Mutations in a minibinder against a Bacillaceae minor capsid protein

The target was a minor capsid protein from Bacillaceae.

Target sequence: MMLLRKVYRRRVMDFLDRLKEHIEGLSFTPSTVGIGMYQEDGNSVAIRPSPANPNERYMNKGKIYPFSFQILVHHQENVTAYDTIEKINSNLDNLVPGAITSSDGSFNLVTMQCTTTPNYVQKTSYGVLWTALFEAELDMKE

Starting binder sequence: DEVTVLRRLKVKNEEGNEGILVVWRVESDGLNRIRLNLKSPKGKFRAKAYAEAKTDKEAEEKVEKLLKKYGLEVIEN

This is the structural model for those sequences.
């Protein structure tokens, strides 16, 4: 149980790092992407993982594991925030196997699809916040 | 692990559900894999199907079977 959960978290972290790098390769400003939280006092993009499936079910399935995440775009200018989240959405929706490659063979991307299209969240003291939700499907090996 | 993408099909049914059907091979085991994900216009998944095939011919047969089973038209190949 404990070893299984550590292996699952390592595989998910590699996917998150590869996803971050993939999104950073899409020319937008600022180009860096955070994992977990957006910057409240500046322009930023973040990947926020949604609650993961229980680790014990991973070993019993041995096939395709869903991984849900949220993209958050925080920007002082609304048009820029919108353009950024739409660019990210257009790239990520319907990615095919091999589009995001693991660094160590820990996963293979099967699919990635938007589950909630880009939408305005709120005005903040700094600017505006936009979001979109996605589901990746991973074949986690080992 | 090396992955070869064999097919990528955008599909729809008469109800306006749209999705993707992908076929790929993981070269380490040589097994062809087939995944169909079908979404409603609102983004809710209406069908998810998975199959495996040992040969390219078997994979194509299973692709045709899935297209027929779910009433799917290929929009883009």
């Amino acid at each position: 149980m404990m070893l299984l959960r550590k292996v699952y978290r390592r595989r998910v972290m590699d996917f998150l790092d590869r996803l971050k790098e993939h999104i950073e390769g899409l020319s937008f400003t600022p180009s860096t992407v955070g994992i977990g939280m957006y910057q409240e006092d500046g322009n930023s993009v973040a990947i926020r993982p949604s609650p993961a499936n229980p680790n014990e079910r991973y070993m019993n399935k041995g096939k395709i594991y869903p991984f849900s995440f949220q993209i958050l775009v925080h920007h002082q200018e609304n048009v820029t925030a919108y353009d950024t989240i739409e660019k990210i959405n257009s790239n990520l929706d319907n990615l095919v196997p091999g589009a995001i490659t693991s660094s160590d063979g820990s996963f293979n991307l099967v699919t990635m699809q938007c589950t909630t299209t880009p939408n305005y969240v709120q005005k903040t003291s700094y600017g505006v916040l936009w979001t979109a939700l996605f589901e990746a499907e991973l074949d986690m090996k080992e | 692990d090396e992955v070869t993408v064999l097919r990528r099909l955008k599909v729809k049914n008469e109800e306006g559900n749209e999705g993707i059907l992908v076929v790929w091979r993981v070269e380490s085991d040589g097994l062809n894999r087939i995944r169909l994900n079908l979404k409603s216009p609102k983004g809710k998944f209406r069908a998810k199907a998975y199959a495996e095939a040992k040969t390219d011919k078997e994979a194509e047969e299973k692709v045709e079977k899935l297209l027929k089973k779910y009433g799917l038209e290929v929009i883009e190949n």

All structures and effects on binding described here were predicted by a computer model, and none was measured in a laboratory.

The first candidate carried R35E, in the binder's third strand, where the arginine had rested against target I64 and V110 and formed a salt bridge with E137. The predicted effect was negative, and the starting design remained the parent. No reliable placement on the target emerged. The likely cause was the charge reversal, which would replace an attraction to E137 with repulsion between two carboxylates.

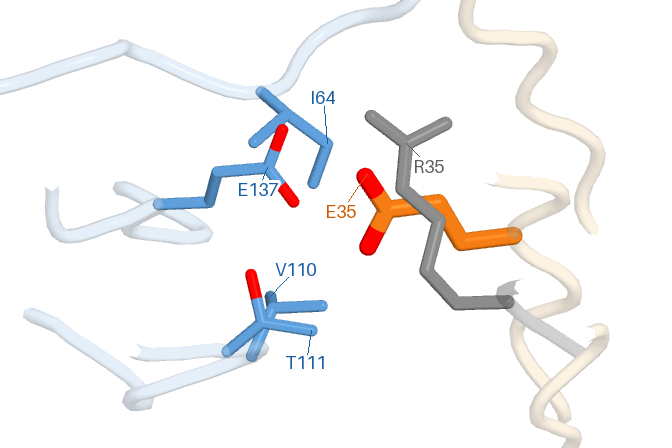
Binder mutation R35E is shown with target I64, V110, T111 and E137, the old side chain in gray, the new in orange and the target's residues in blue. These views use one predicted model apiece and draw its polar contacts as dashes; only those that persist from model to model count as bonds in the text.

The second candidate combined R8F+K48R. Binder R8, in the first strand, had touched target V96 and hydrogen-bonded to the backbone of N94, while binder K48, in the fourth strand, had formed salt bridges with target E135 and E137. This candidate was predicted to bind much more tightly and became the parent. F8 lay against target V96 and P97, and R48 kept both salt bridges. Among other adjustments, binder W24 left target P97 and gained contact with I64 and a hydrogen bond to D139. A phenyl ring plausibly suited the nonpolar valine and proline better than arginine had, although this comparison could not separate the two mutations.

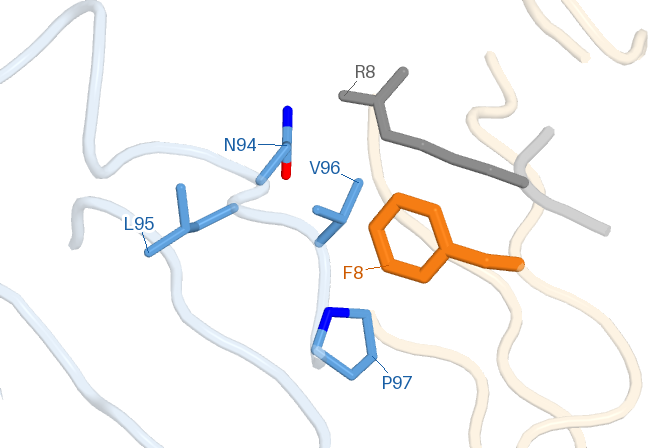
Binder mutation R8F is shown beside target N94, L95, V96 and P97.

V11I lengthened a side chain in the binder's first strand that had made no lasting contact with the target. Predicted affinity was higher, and the mutation was carried forward. The isoleucine had no steady partner on the target either, so the contacts did not explain the gain.

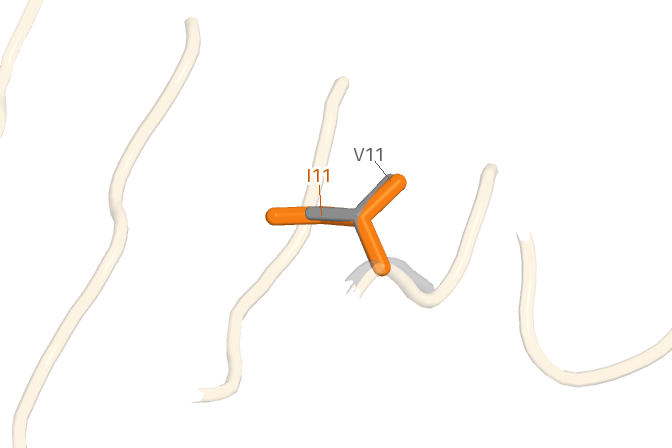
Binder mutation V11I is shown with no target residue near enough to draw.

F8M+R35V replaced the binder's ring that lay on target V96 and P97 and its arginine that paired with target E137. The predicted effect was strongly negative, and the parent was retained. The model found no dependable bound arrangement. Valine cannot form a salt bridge, and methionine offers a flexible chain in place of a flat ring, so either change could have contributed.

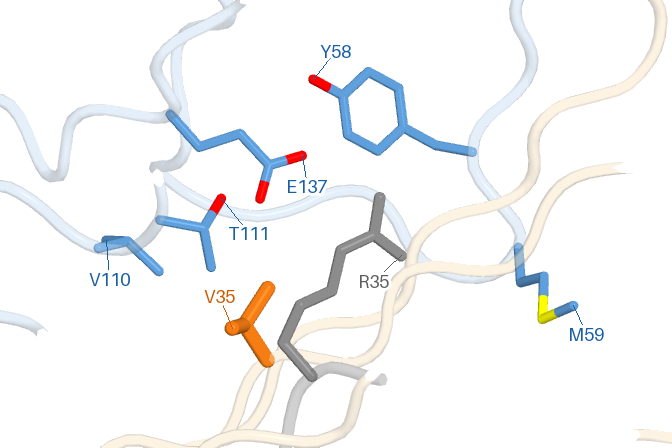
Binder mutation R35V is shown with target Y58, M59, V110, T111 and E137.

Next came G19A+N37P. Binder G19, in the second strand, had only grazed target N94 and Q113, whereas binder N37, in the third, had hydrogen-bonded to target Q113 and E137. The candidate was predicted to bind far more weakly and was set aside. Its position on the target was uncertain. Proline lacks both the side-chain amide of asparagine and the backbone NH used in strand pairing, which made it a likely cause, though the added methyl group at position 19 was not tested alone.

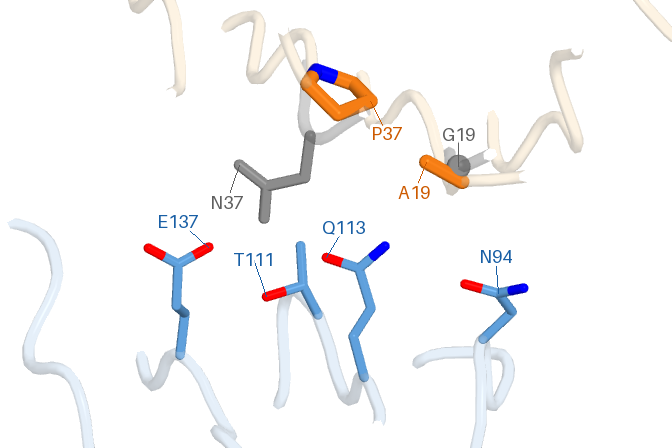
Binder mutations N37P and G19A are laid onto the parent's pose, beside target N94, T111, Q113 and E137.

F45Y+E52Y placed tyrosines at a binder loop position that had touched target T115 and at a fourth-strand position with no regular target contact. Predicted affinity was much lower, so neither mutation was kept. Y45 formed a hydrogen bond to target E135, and the binder shifted, with its F8 losing target P97 and its I20 losing target N94. The new hydroxyl may have favored a placement that fitted less well elsewhere, but a contribution from E52Y could not be excluded.

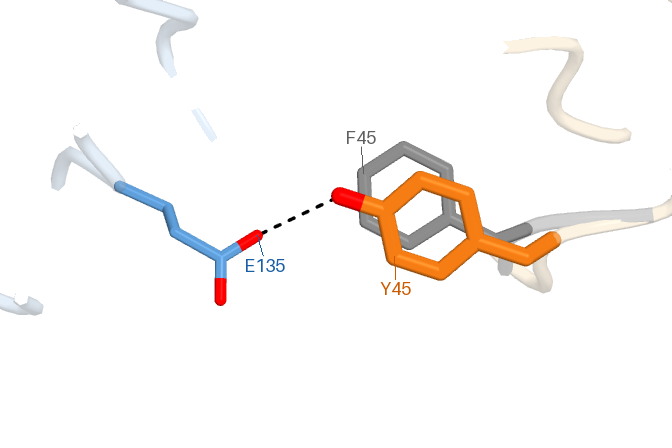
Binder mutation F45Y is shown with target E135, the old binder laid onto the new pose.

Both mutations in V3W+F8M fell in the binder's first strand, where V3 had touched target N108 and F8 had covered target V96 and P97. The model predicted much weaker binding, and the parent stood. No trustworthy complex was obtained. Tryptophan may have been too bulky at position 3, or methionine a poor substitute for the ring at position 8.

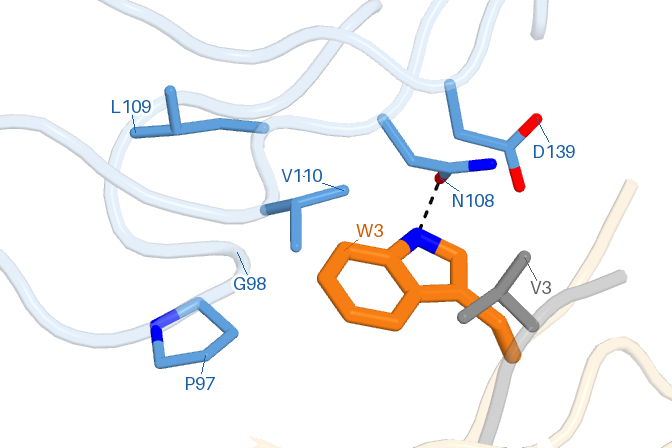
Binder mutation V3W is shown among target P97, G98, N108, L109, V110 and D139.

V3E+F8W altered the same two binder residues, the valine against target N108 and the phenylalanine against target V96 and P97. Here the predicted effect was negative, and the pair was dropped. W8 preserved both nonpolar contacts. E3 touched and hydrogen-bonded to N108, but it also lay against the negatively charged target D139. Repulsion there may have outweighed the new hydrogen bond, although the larger ring at position 8 could have had a cost of its own.

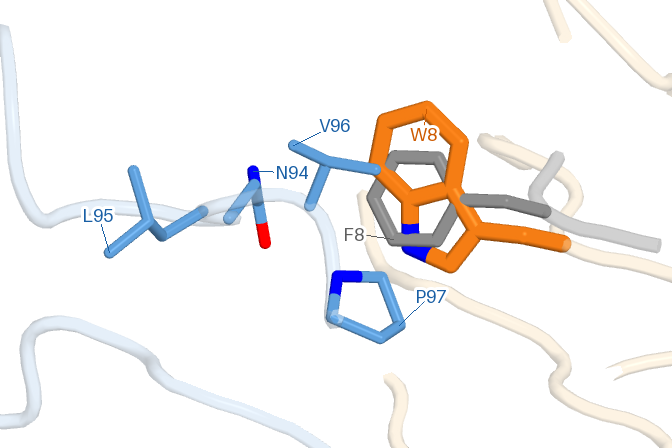
Binder mutation F8W is shown with target N94, L95, V96 and P97.

F8R+I11V restored two starting residues, replacing the binder's ring on target V96 and P97 and an isoleucine without a steady target partner. Predicted affinity was far lower, and the parent was unchanged. R8 touched V96 but not P97. Binder D1 gained a salt bridge with target K141, while binder I20 lost target T111 and Q113. Poorer coverage of the nonpolar patch probably played a part, perhaps along with the reversal of the earlier gain at position 11.

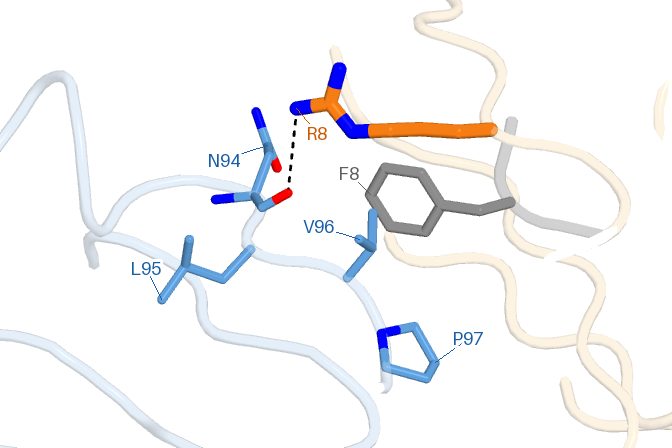
The F8R mutation of the binder's F8R+I11V pair is shown beside target N94, L95, V96 and P97.

F8R was then made alone, removing the same ring from target V96 and P97 while binder I11 stayed in place. This candidate was predicted to bind much more weakly and was not adopted. Again the arginine reached V96 without P97, and binder I20 lost target T111 and Q113. The single mutation showed that phenylalanine mattered to the prediction in its own right, probably because it covered both nonpolar residues and helped seat the neighboring strand.

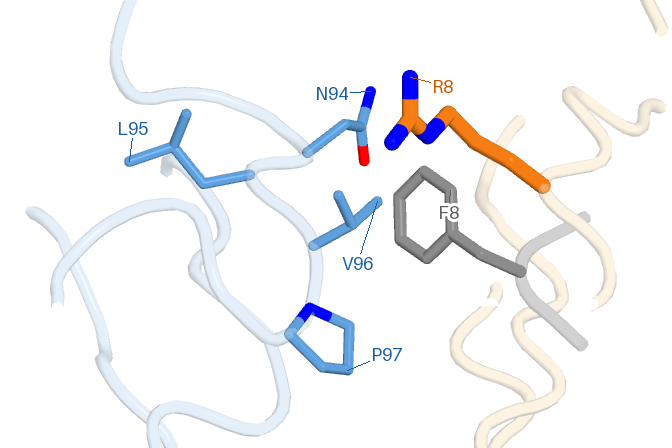
The single binder mutation F8R is shown with target N94, L95, V96 and P97.

V22P+R33K changed a valine in the binder's second strand that had rested on target V110, and an arginine in its third strand that had sat near the likewise positive target K63. Predicted affinity was much lower, and the pair was discarded. The model could not place this binder with any certainty. Since lysine kept the charge at position 33, a strand disturbed by proline seemed the likelier cause, though neither mutation was tried alone.

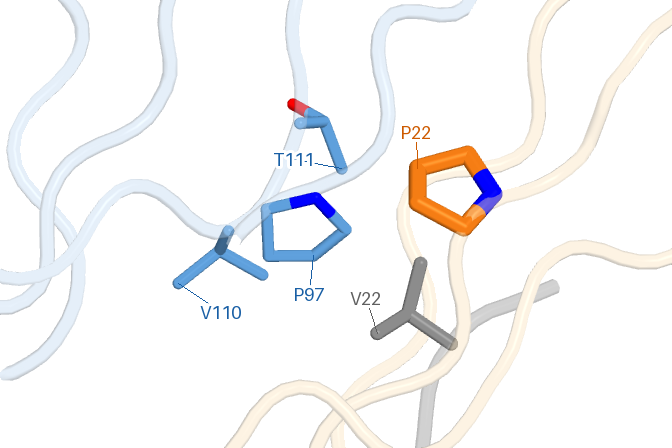
Binder mutation V22P is laid onto the parent's pose, beside target P97, V110 and T111.

F8R+R48K exchanged the binder's phenylalanine on target V96 and P97 together with the arginine that bridged to target E135 and E137. The predicted effect was large and negative, leaving the parent in place. R8 touched V96 and hydrogen-bonded to the backbone of target N94, while K48 kept both salt bridges and touched target M59. Binder W24 lost its contacts with target I64 and D139. Since F8R alone had caused a large predicted loss, this result said little about lysine versus arginine at position 48.

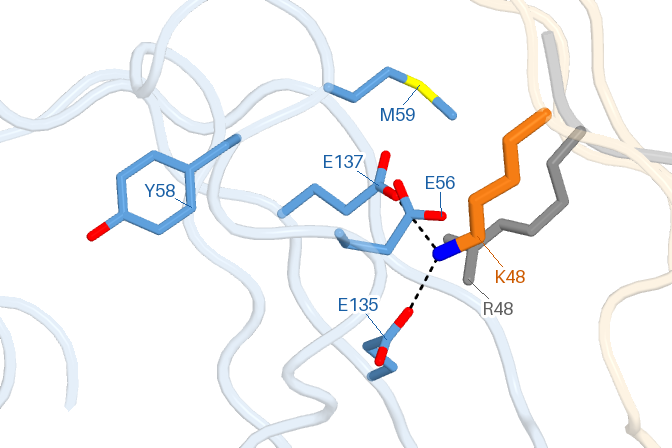
Binder mutation R48K is shown with target E56, Y58, M59, E135 and E137.

F8E+W24Y involved two aromatic binder residues. F8 had covered target V96 and P97, and W24, in the second strand, had lain against target I64 and V110 while hydrogen-bonding to D139. The candidate was predicted to bind far more weakly, so the parent was kept. No convincing complex resulted. A carboxylate probably suited the nonpolar patch poorly, and tyrosine may have been unable to match the broad surface and hydrogen-bond geometry of tryptophan.

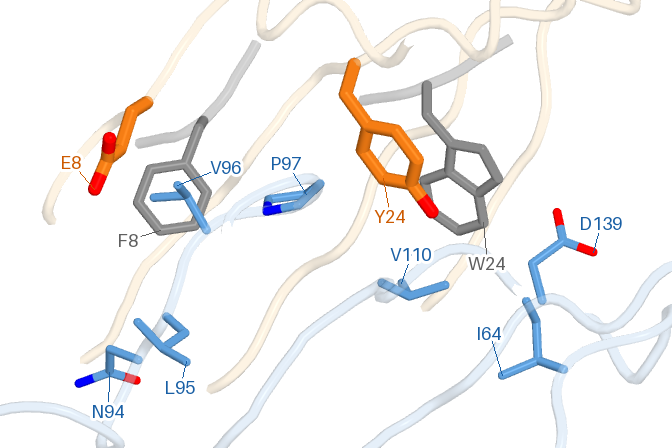
Binder mutations W24Y and F8E are shown with target I64, N94, L95, V96, P97, V110 and D139.

R33K+R35Q replaced two arginines in the binder's third strand, the first near target K63 and the second paired with target E137. A strongly negative predicted effect ruled the pair out, and the bound arrangement was left in doubt. Neutral glutamine could not keep the salt bridge, a plausible cause shared with the glutamate and valine tried at position 35. R33K might also have contributed.

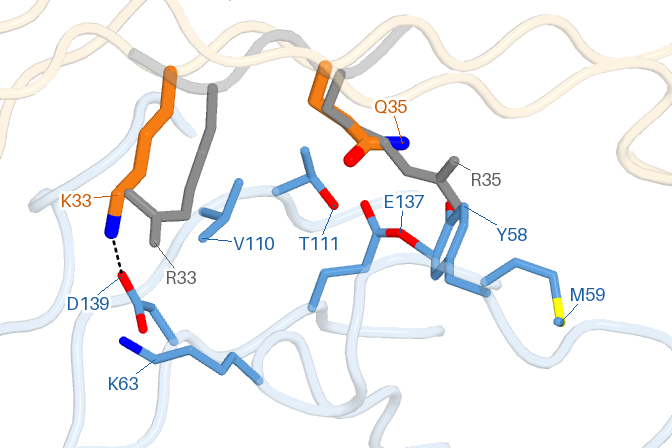
Binder mutations R35Q and R33K are shown with target Y58, M59, K63, V110, T111, E137 and D139.

V3Q+E15K changed the binder valine that had touched target N108 and a loop glutamate with no lasting target contact. The predicted effect was positive, and this candidate became the parent. Q3 stayed against N108 and added a hydrogen bond to the backbone of target L109, while K15 found no steady partner. Glutamine may have helped by supplying a polar contact without bringing a negative charge near target D139, as glutamate had. The charge reversal at position 15 could also have contributed.

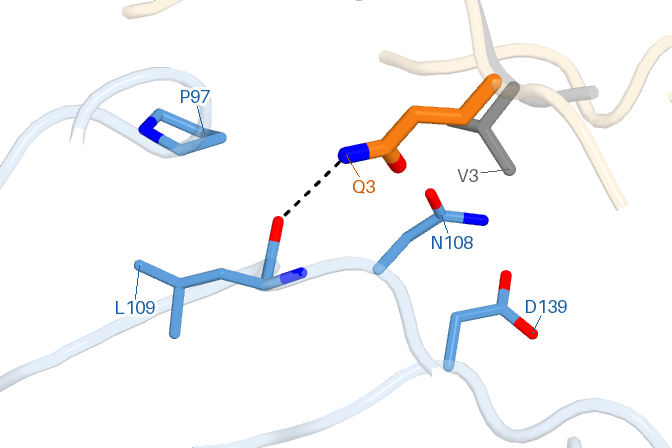
Binder mutation V3Q is shown with target P97, N108, L109 and D139.

Y50S shortened a side chain in the binder's fourth strand that had leaned on target I64. Predicted affinity was far lower, and the tyrosine was retained. Serine scarcely reached I64. Elsewhere, binder D1 and Q3 lost their hydrogen bonds to target N108 and L109, and binder F8 traded target P97 for N94. The tyrosine ring probably both covered I64 and helped hold the whole binder in position.

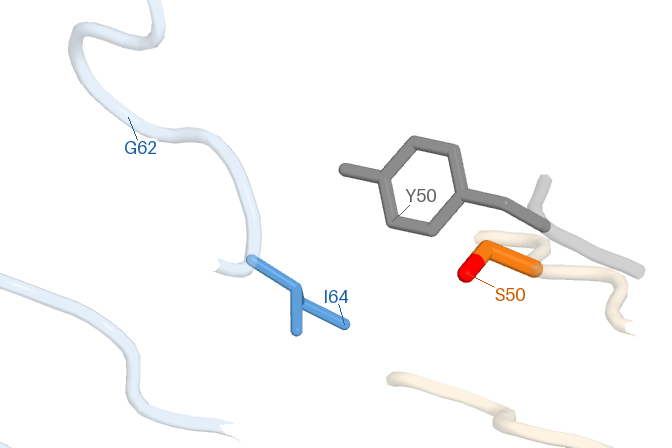
Binder mutation Y50S is shown with target G62 and I64.

The best design carried V3Q+R8F+V11I+E15K+K48R. It was predicted to bind much more tightly than the starting binder, with a confidently modelled interface.

Final binder sequence: DEQTVLRFLKIKNEKGNEGILVVWRVESDGLNRIRLNLKSPKGKFRARAYAEAKTDKEAEEKVEKLLKKYGLEVIEN

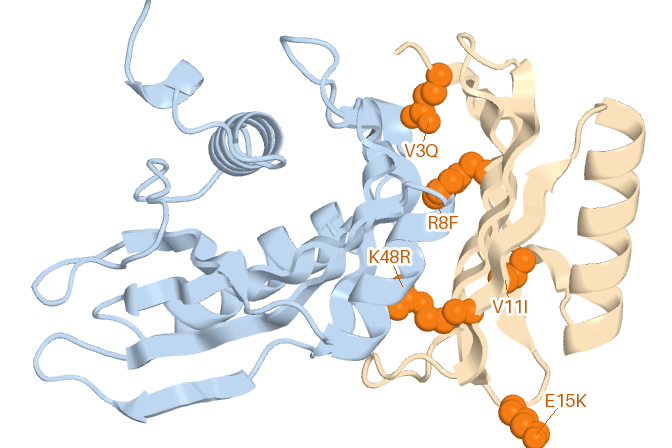
The whole final complex is shown with the target in pale blue, the binder in pale orange and the side chains that differ from the start as orange spheres.

Against this target, the predictions favored binder strands that laid aromatic rings on nonpolar patches and positive side chains beside acidic ones. The clearest cases were binder F8 on target V96 and P97, binder Y50 on target I64, and binder R35 beside target E137, each supported by a single mutation. Isoleucine was also favored over valine at binder position 11, without steady target contact. Evidence from paired mutations was less direct, but was consistent with tryptophan at binder position 24 against target I64, V110 and D139, a positive residue at 48 for E135 and E137, phenylalanine at 45 on T115, and neutral amides at 3 and 37 for hydrogen bonds. Binder I20, on target N94, T111 and Q113, and binder K39, paired with target D93, were among the modelled contacts never varied.

The predictions disfavored arginine at binder position 8, a negative charge at 35 and a small side chain at 50. They also went against every candidate with proline in a contacting strand, a neutral residue at 35, another replacement for F8, or a bulky or acidic residue at 3, although each of these came with a second mutation.